The target is the probable chemoreceptor glutamine deamidase CheD from an unclassified Nitrospirota bacterium: MSNSETLQEVYTGEVRSTRRATLVSNAIGSCIAVMMIDEFRQTGGIAHVMLPGSAERAQQDCPFRYAENAIEELIRQMKDLGSRQSDLVAVLAGGGNVLRRPDDTICSMNIGSVLAGLERRRVPVAASSLGGMQRRKVRLDLSTRRVFHTLGDGCEEVLWQAVL

The starting design is a 79-residue minibinder: MKVTLEDQLKVVQELKDSGLDKLYEQLKEQLEAADKDPDLYDDVHAYAWQKYFENADSPTAQKIATKLMRLIDIILAQR

Backbone model:
Amino acid sequence: MSNSETLQEVYTGEVRSTRRATLVSNAIGSCIAVMMIDEFRQTGGIAHVMLPGSAERAQQDCPFRYAENAIEELIRQMKDLGSRQSDLVAVLAGGGNVLRRPDDTICSMNIGSVLAGLERRRVPVAASSLGGMQRRKVRLDLSTRRVFHTLGDGCEEVLWQAVL
Amino acid sequence: MKVTLEDQLKVVQELKDSGLDKLYEQLKEQLEAADKDPDLYDDVHAYAWQKYFENADSPTAQKIATKLMRLIDIILAQR
Repeated sequence: MSNSETLQEVYTGEVRSTRRATLVSNAIGSCIAVMMIDEFRQTGGIAHVMLPGSAERAQQDCPFRYAENAIEELIRQMKDLGSRQSDLVAVLAGGGNVLRRPDDTICSMNIGSVLAGLERRRVPVAASSLGGMQRRKVRLDLSTRRVFHTLGDGCEEVLWQAVL
Repeated sequence: MKVTLEDQLKVVQELKDSGLDKLYEQLKEQLEAADKDPDLYDDVHAYAWQKYFENADSPTAQKIATKLMRLIDIILAQR
């Protein structure tokens, strides 16, 4: 059904979900790609999180840049596609200090906020590729129900694959 | 309406004019890097966000971090 020719990119601060497309996020530095997959249904999505916490505290006009808002919206979209929250798992990639600043706290705050937000909503993390100093790319392929990642200049590798 | 590196550097120039030379040089360096590698603008935005909160005792630093984040939003919207 879907393949590389029907790619949809999820940019920073966006949340997209689908039953058919391949979703990608590129140029992932300190951001976190939160990939959410239904273990039983053909549904999945990506939230490309840029900032920790909640938009209400930060008074932002782009709420899905923030971990809490983006995770909540991704779950909402997955439910609209027919998923049950209890059937969802997450796969995470990002949190890399690509600016190489010794005083960077954004990477750790993003990782912590996403993990806490998922735990609070009882969505388990099935796999992750977090931290370091290298840029990442991710690809969520719903036709094969696989998540791929590329770390730095390395080859694309399977990060997670559904059992069924 | 393209936002140039010169436009970006004007936003942070007030930091230097206000004696915040270290923060100025850090942000200038990052903007210069992002001009050559636009994928870094998301990361520069997040770093400016961090600096906003770290500099609660400096209204100038907070003002400039806010202005820079808004300017980067314009750059990203033109992507």

The target site consists largely of loops, with hydrophobic residues such as Met50, Leu51, Val98 and Leu99 lying among the charged Arg65, Arg101, Asp103 and Arg135. The binder meets it mainly through helix 3. Every structure and binding effect described here is computed rather than measured. Mutations are always in the binder, their contact partners are in the target, and each trial is compared with the baseline, the best design so far.

## Trial 1: positions 33 and 53

The mutations p.Ala33Gln, in helix 2, and p.Phe53Lys, in helix 3, replace residues with no steady target contact. Predicted affinity is higher, and both enter the baseline. Gln33 hydrogen-bonds to the target's Arg101, while Lys53 forms a salt bridge with Glu56. Either polar contact could contribute.

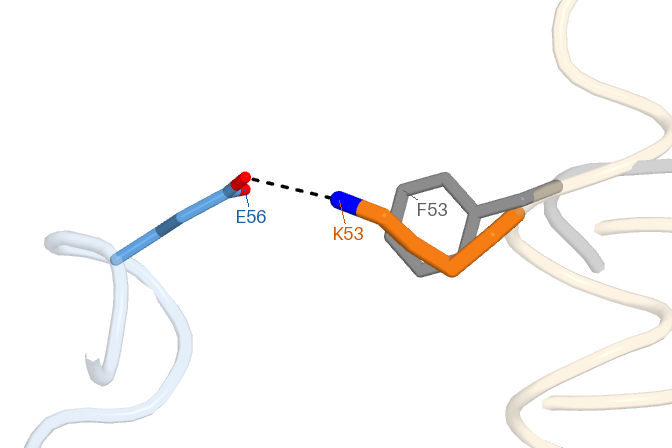
The p.Phe53Lys mutation beside Glu56, with the old side chain gray, the new one orange and target residues blue. Only one of the repeated predictions is pictured each time, with dashes for its possible hydrogen bonds; the description keeps to bonds found in a majority of the models.

## Trial 2: positions 44, 45 and 79

This trial combines p.Val44Ser, p.His45Asp and p.Arg79Val. In helix 3, Val44 grazes the target's Leu99, and His45 rests on Met50 and hydrogen-bonds to Arg65; the terminal Arg79 brushes Tyr11 and Thr12. A large predicted loss follows, so the baseline stands. The variant cannot be placed reliably on the target. Polar groups may suit the surroundings of Leu99 and Met50 poorly, but the cause is unresolved.

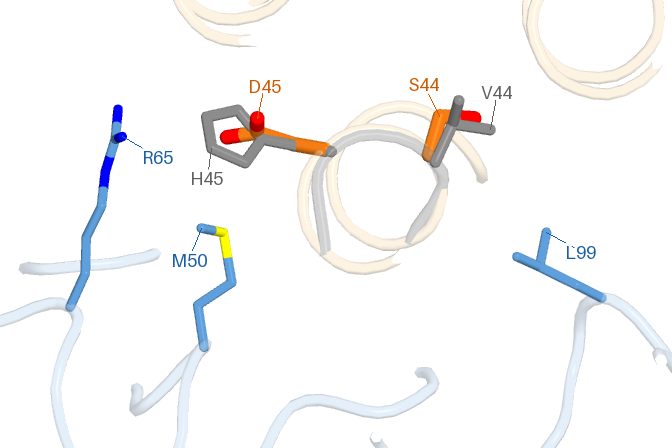
The p.His45Asp and p.Val44Ser mutations with target Met50, Arg65 and Leu99.

## Trial 3: positions 29, 39 and 46

Here p.Glu29Lys and p.Asp39Glu alter the salt-bridge partners of target Arg101 and Arg135, and p.Ala46Val enlarges a residue lying against Ile106. The set is expected to reduce affinity and is dropped. Glu39 keeps its bridge, but Lys29 loses contact, plausibly repelled by Arg101. Val46 additionally reaches Met50 and Leu51 and might crowd them.

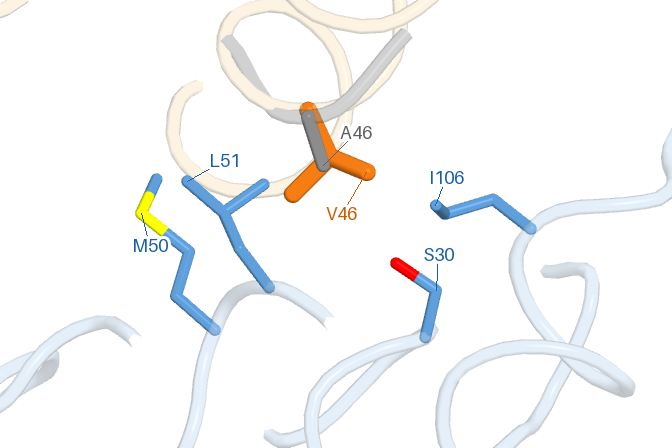
The p.Ala46Val mutation among target Ser30, Met50, Leu51 and Ile106.

## Trial 4: position 50

Alone, p.Gln50Tyr replaces a helix 3 glutamine that hydrogen-bonds to the backbone of target Asp103 and Thr105. The variant scores below the baseline and is discarded. Tyr50 bonds to Thr105 and touches Met109, but the backbone bonds disappear, and the binder's Tyr47 loses Asp103 and Asp104. The ring is probably too bulky beside this loop.

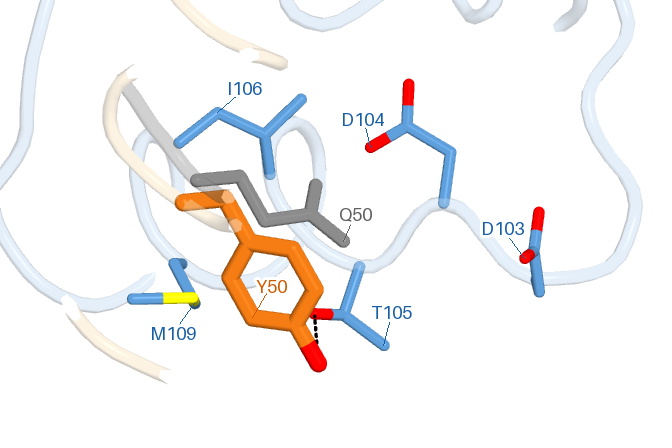
The p.Gln50Tyr mutation with target Asp103, Thr105, Ile106 and Met109.

## Trial 5: position 30

The single mutation p.Gln30Val shortens a helix 2 side chain lying against target Leu99 and Arg101. It is predicted to boost binding and is carried forward. Valine keeps both partners, while the binder's Gln33 gains a hydrogen bond to the Leu99 backbone and Tyr47 gains one to Arg101. A smaller residue may let the neighbouring side chains settle more closely.

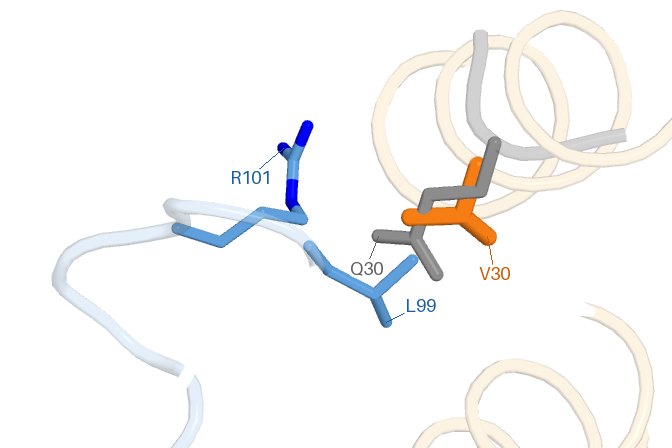
The p.Gln30Val mutation against target Leu99 and Arg101.

## Trial 6: positions 8, 45 and 64

Two mutations, p.Gln8Phe and p.Ile64Val, affect residues without steady target contact, while p.His45Tyr changes the ring that meets Met50 and Arg65. The outcome is a predicted gain, and all three are kept. Tyr45 preserves the histidine's contacts and also lies against Arg65, though the binder's Asp39 loses its bridge to Arg135. Aromatic rings pair well with methionine and arginine, making Tyr45 the likeliest contributor, but the other two could act through the fold.

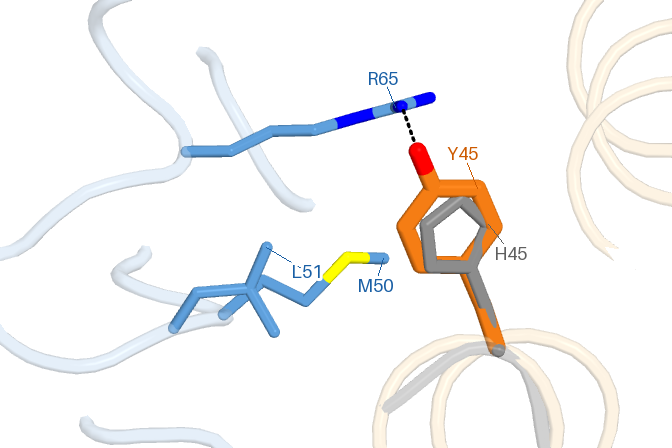
The p.His45Tyr mutation with target Met50, Leu51 and Arg65.

## Trial 7: positions 33 and 49

With p.Gln33Asn comes p.Trp49Glu. Gln33 contacts the target's Leu99, and Trp49, in helix 3, covers Leu51, Pro52, Tyr66, Ile106 and Met109. Predicted affinity is lower, and neither is retained. Asn33 falls out of contact. Glu49 hydrogen-bonds to Gln59 and Tyr66 but packs only against Leu51, which probably cannot make up for the indole's broad hydrophobic coverage.

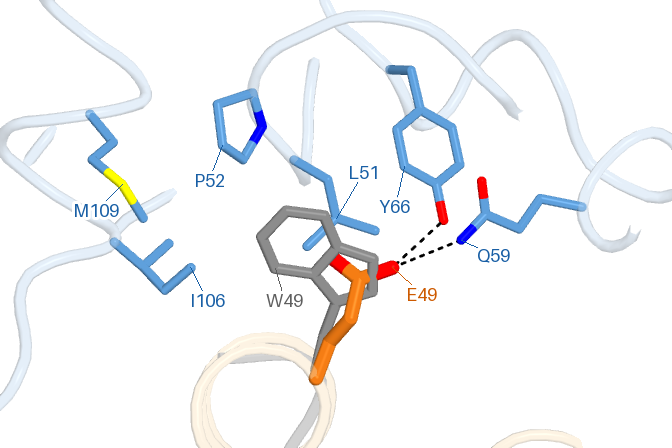
The p.Trp49Glu mutation with target Leu51, Pro52, Gln59, Tyr66, Ile106 and Met109.

## Trial 8: positions 33 and 45

Next, p.Gln33Glu charges the residue bonded to the target's Leu99 backbone, and p.Tyr45Phe removes the hydroxyl from the ring bonded to Arg65. Predicted affinity is essentially unchanged, as is the baseline. Both hydrogen bonds vanish, yet Phe45 still lies against Met50 and Arg65, suggesting that the ring matters more than its hydroxyl.

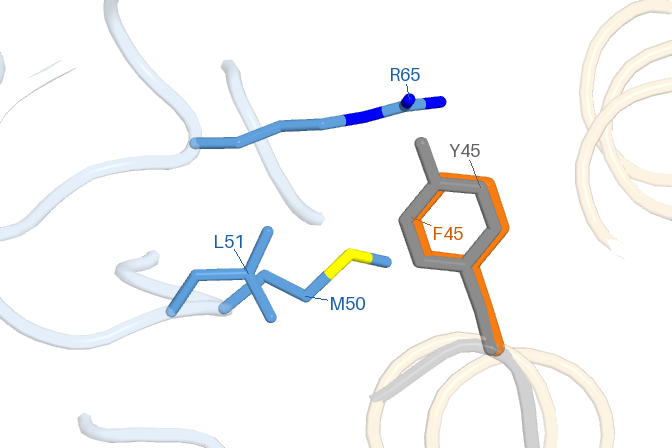
The p.Tyr45Phe mutation with target Met50, Leu51 and Arg65.

## Trial 9: positions 26, 39 and 50

This variant carries p.Gln26Glu, p.Asp39Glu and p.Gln50Ala. Gln26 hydrogen-bonds to target Asp103, Asp39 touches Ala27, and Gln50 engages the stretch from Asp103 to Ile106. It scores level with the baseline and is not adopted. Glu26 brings like charge near Asp103 and Ala50 only skims Thr105, but Glu39 restores the Arg135 bridge and the binder's Glu54 bonds to Thr105. These effects may cancel, or Gln50's bonds may be worth little.

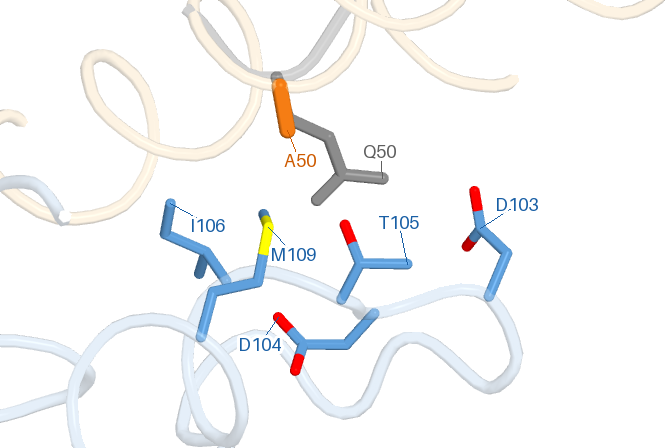
The p.Gln50Ala mutation with target Asp103, Asp104, Thr105 and Ile106.

## Trial 10: positions 30 and 73

The mutation p.Val30Thr adds polarity beside target Leu99 and Arg101, while p.Asp73Ser removes the helix 4 charge paired with Arg65. No clear change in binding is predicted, and the baseline stays. Thr30 retains only Arg101, and Ser73 hydrogen-bonds to Arg65. Both appear to be adequate substitutes.

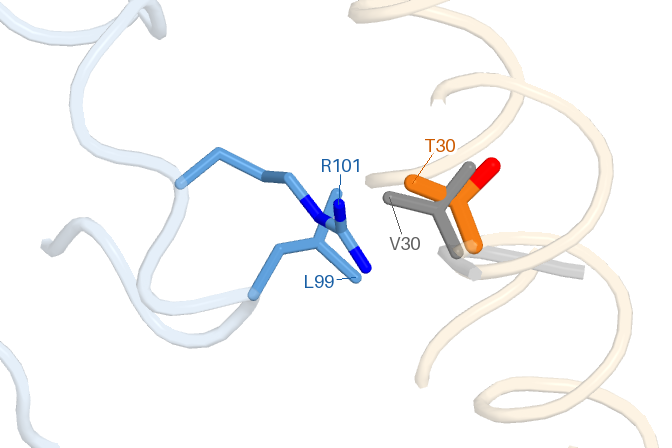
The p.Val30Thr mutation beside target Leu99 and Arg101.

## Trial 11: positions 10, 30 and 33

Here p.Val30Ala and p.Gln33Ala trim two residues touching the target's Leu99, and p.Lys10Glu reverses a charge outside the interface. The variant scores about the same and is set aside. Ala30 just reaches Arg101, Ala33 makes no steady contact, and the binder's Tyr47 regains a bond to Arg101. Packing on Leu99 from helix 2 thus seems dispensable.

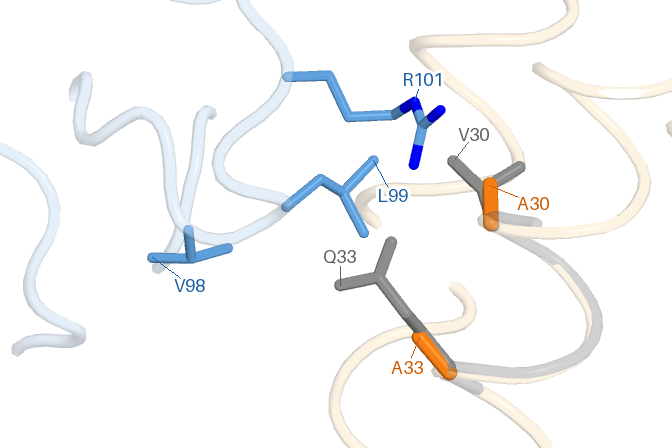
The p.Val30Ala and p.Gln33Ala mutations near target Val98, Leu99 and Arg101.

## Trial 12: positions 30 and 44

Together, p.Val30Glu and p.Val44Asp put acids in place of two valines that contact target Leu99. They are predicted to diminish binding sharply and are rejected. No dependable arrangement of the complex emerges. Burying charge beside a leucine is a plausible cause, although disruption of the binder's own packing is also possible.

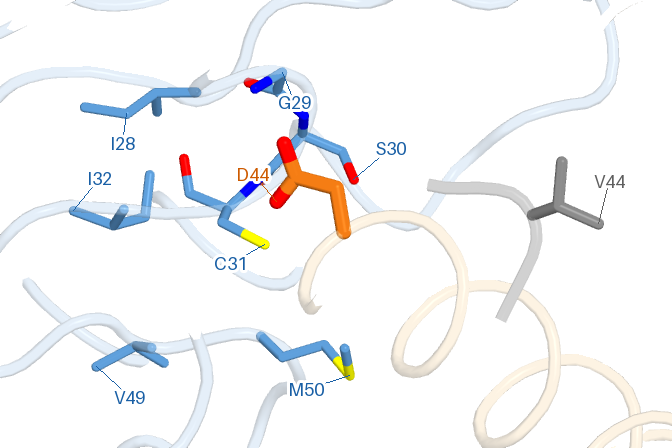
The p.Val44Asp mutation, laid onto the earlier design's pose, with target Gly29, Ser30, Cys31 and Met50.

## Trial 13: positions 29, 40 and 43

The mutations are p.Glu29Tyr, p.Leu40Gln and p.Asp43Glu. Glu29 pairs with target Arg101, Leu40 and Asp43 lie against Val98 and Leu99, and Asp43 also hydrogen-bonds to Ser30. A predicted loss leaves the baseline in place. Tyr29 touches Arg101 without a salt bridge, Gln40 makes only glancing contacts, and Glu43 extends to the Gly29 backbone. Lost charge pairing and thinner hydrophobic packing could each be responsible.

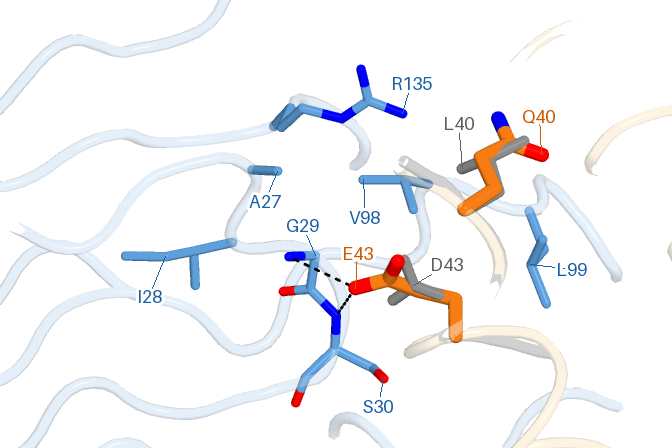
The p.Asp43Glu and p.Leu40Gln mutations with target Gly29, Ser30, Val98, Leu99 and Arg135.

## Trial 14: positions 33, 43 and 47

This trial revisits p.Gln33Glu and p.Asp43Glu, at residues bonded to target Leu99 and Ser30 respectively, and adds p.Tyr47Pro. Tyr47 spans Leu99, Arg101, Asp103 and Asp104. Predicted affinity is far lower, and the set is dropped. Glu33 still touches Leu99 and Glu43 still bonds to Ser30, but Pro47 reaches only Arg101, and the binder's Glu29 loses its bridge. Proline is the main suspect, since it removes the ring and may distort helix 3.

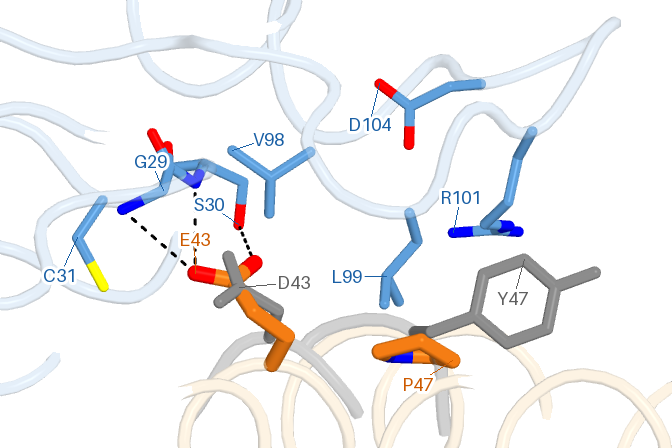
The p.Asp43Glu and p.Tyr47Pro mutations with target Ser30, Val98, Leu99, Arg101 and Asp104.

## Trial 15: position 53

By itself, p.Lys53Asn replaces the lysine paired with target Glu56. The predicted effect is negligible, and lysine stays. Asn53 has no steady partner, so the salt bridge apparently contributes little.

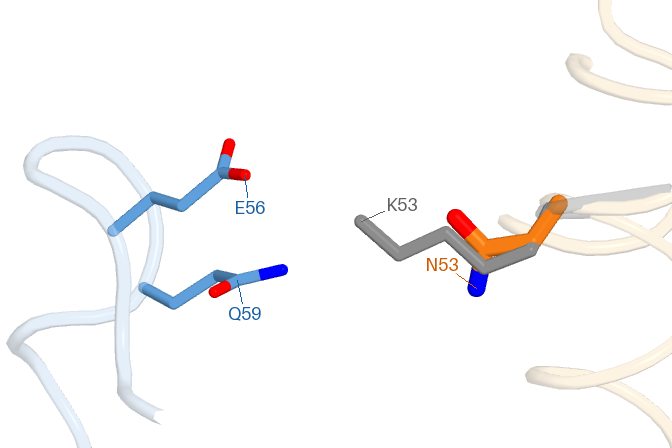
The p.Lys53Asn mutation near target Glu56 and Gln59.

## Trial 16: positions 29, 30 and 49

Here p.Glu29Asp and p.Val30Gln change residues touching target Arg101, while p.Trp49Thr shrinks the side chain covering the patch around Leu51 and Ile106. The combination is expected to reduce affinity and is not kept. Asp29 seems too short to reach Arg101, Gln30 hydrogen-bonds to it, and Thr49 retains only Leu51. Uncovering the patch probably matters, but so may the lost bridge and the reversal of trial 5.

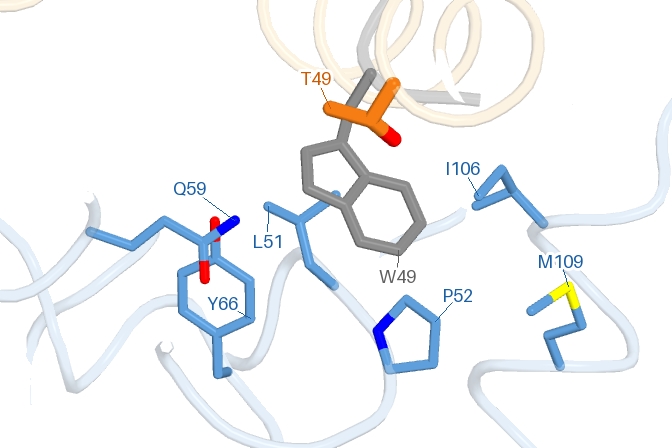
The p.Trp49Thr mutation with target Leu51, Pro52, Tyr66, Ile106 and Met109.

## The resulting design

The best design comes from trial 6 and carries p.Gln8Phe, p.Gln30Val, p.Ala33Gln, p.His45Tyr, p.Phe53Lys and p.Ile64Val. It scores far above the starting design, with a confidently predicted interface.

Its sequence is: MKVTLEDFLKVVQELKDSGLDKLYEQLKEVLEQADKDPDLYDDVYAYAWQKYKENADSPTAQKVATKLMRLIDIILAQR

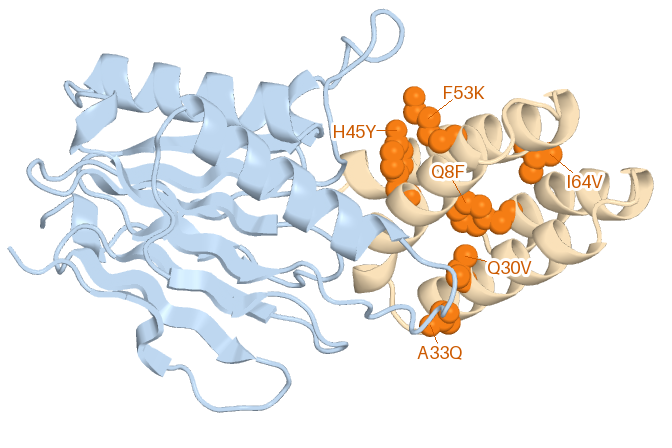
The whole final complex, with the target pale blue, the binder pale orange and side chains that differ from the start as orange spheres.

The predictions favor an aromatic face on the binder's helix 3: Trp49 over the target's Leu51, Pro52, Tyr66, Ile106 and Met109, Tyr47 along the loop from Leu99 to Asp104, and tyrosine or phenylalanine at 45 against Met50 and Arg65. They also favor hydrophobic Leu40 and Val44 beside Leu99, and a small, uncharged residue at 30, where valine improves on glutamine. Among the binder's acids, Glu29 supplies the charge and reach for Arg101, and Asp43 bonds to Ser30. Binder positions 33, 39, 53 and 73 appear more forgiving.

The models argue against a bulky ring at 50, proline within helix 3, polar replacements at 40, 44 or 49, and possibly enlarging Ala46. Only the preferences at 30 and 50 and the tolerance at 53 rest on isolated mutations; the rest are inferred from combinations.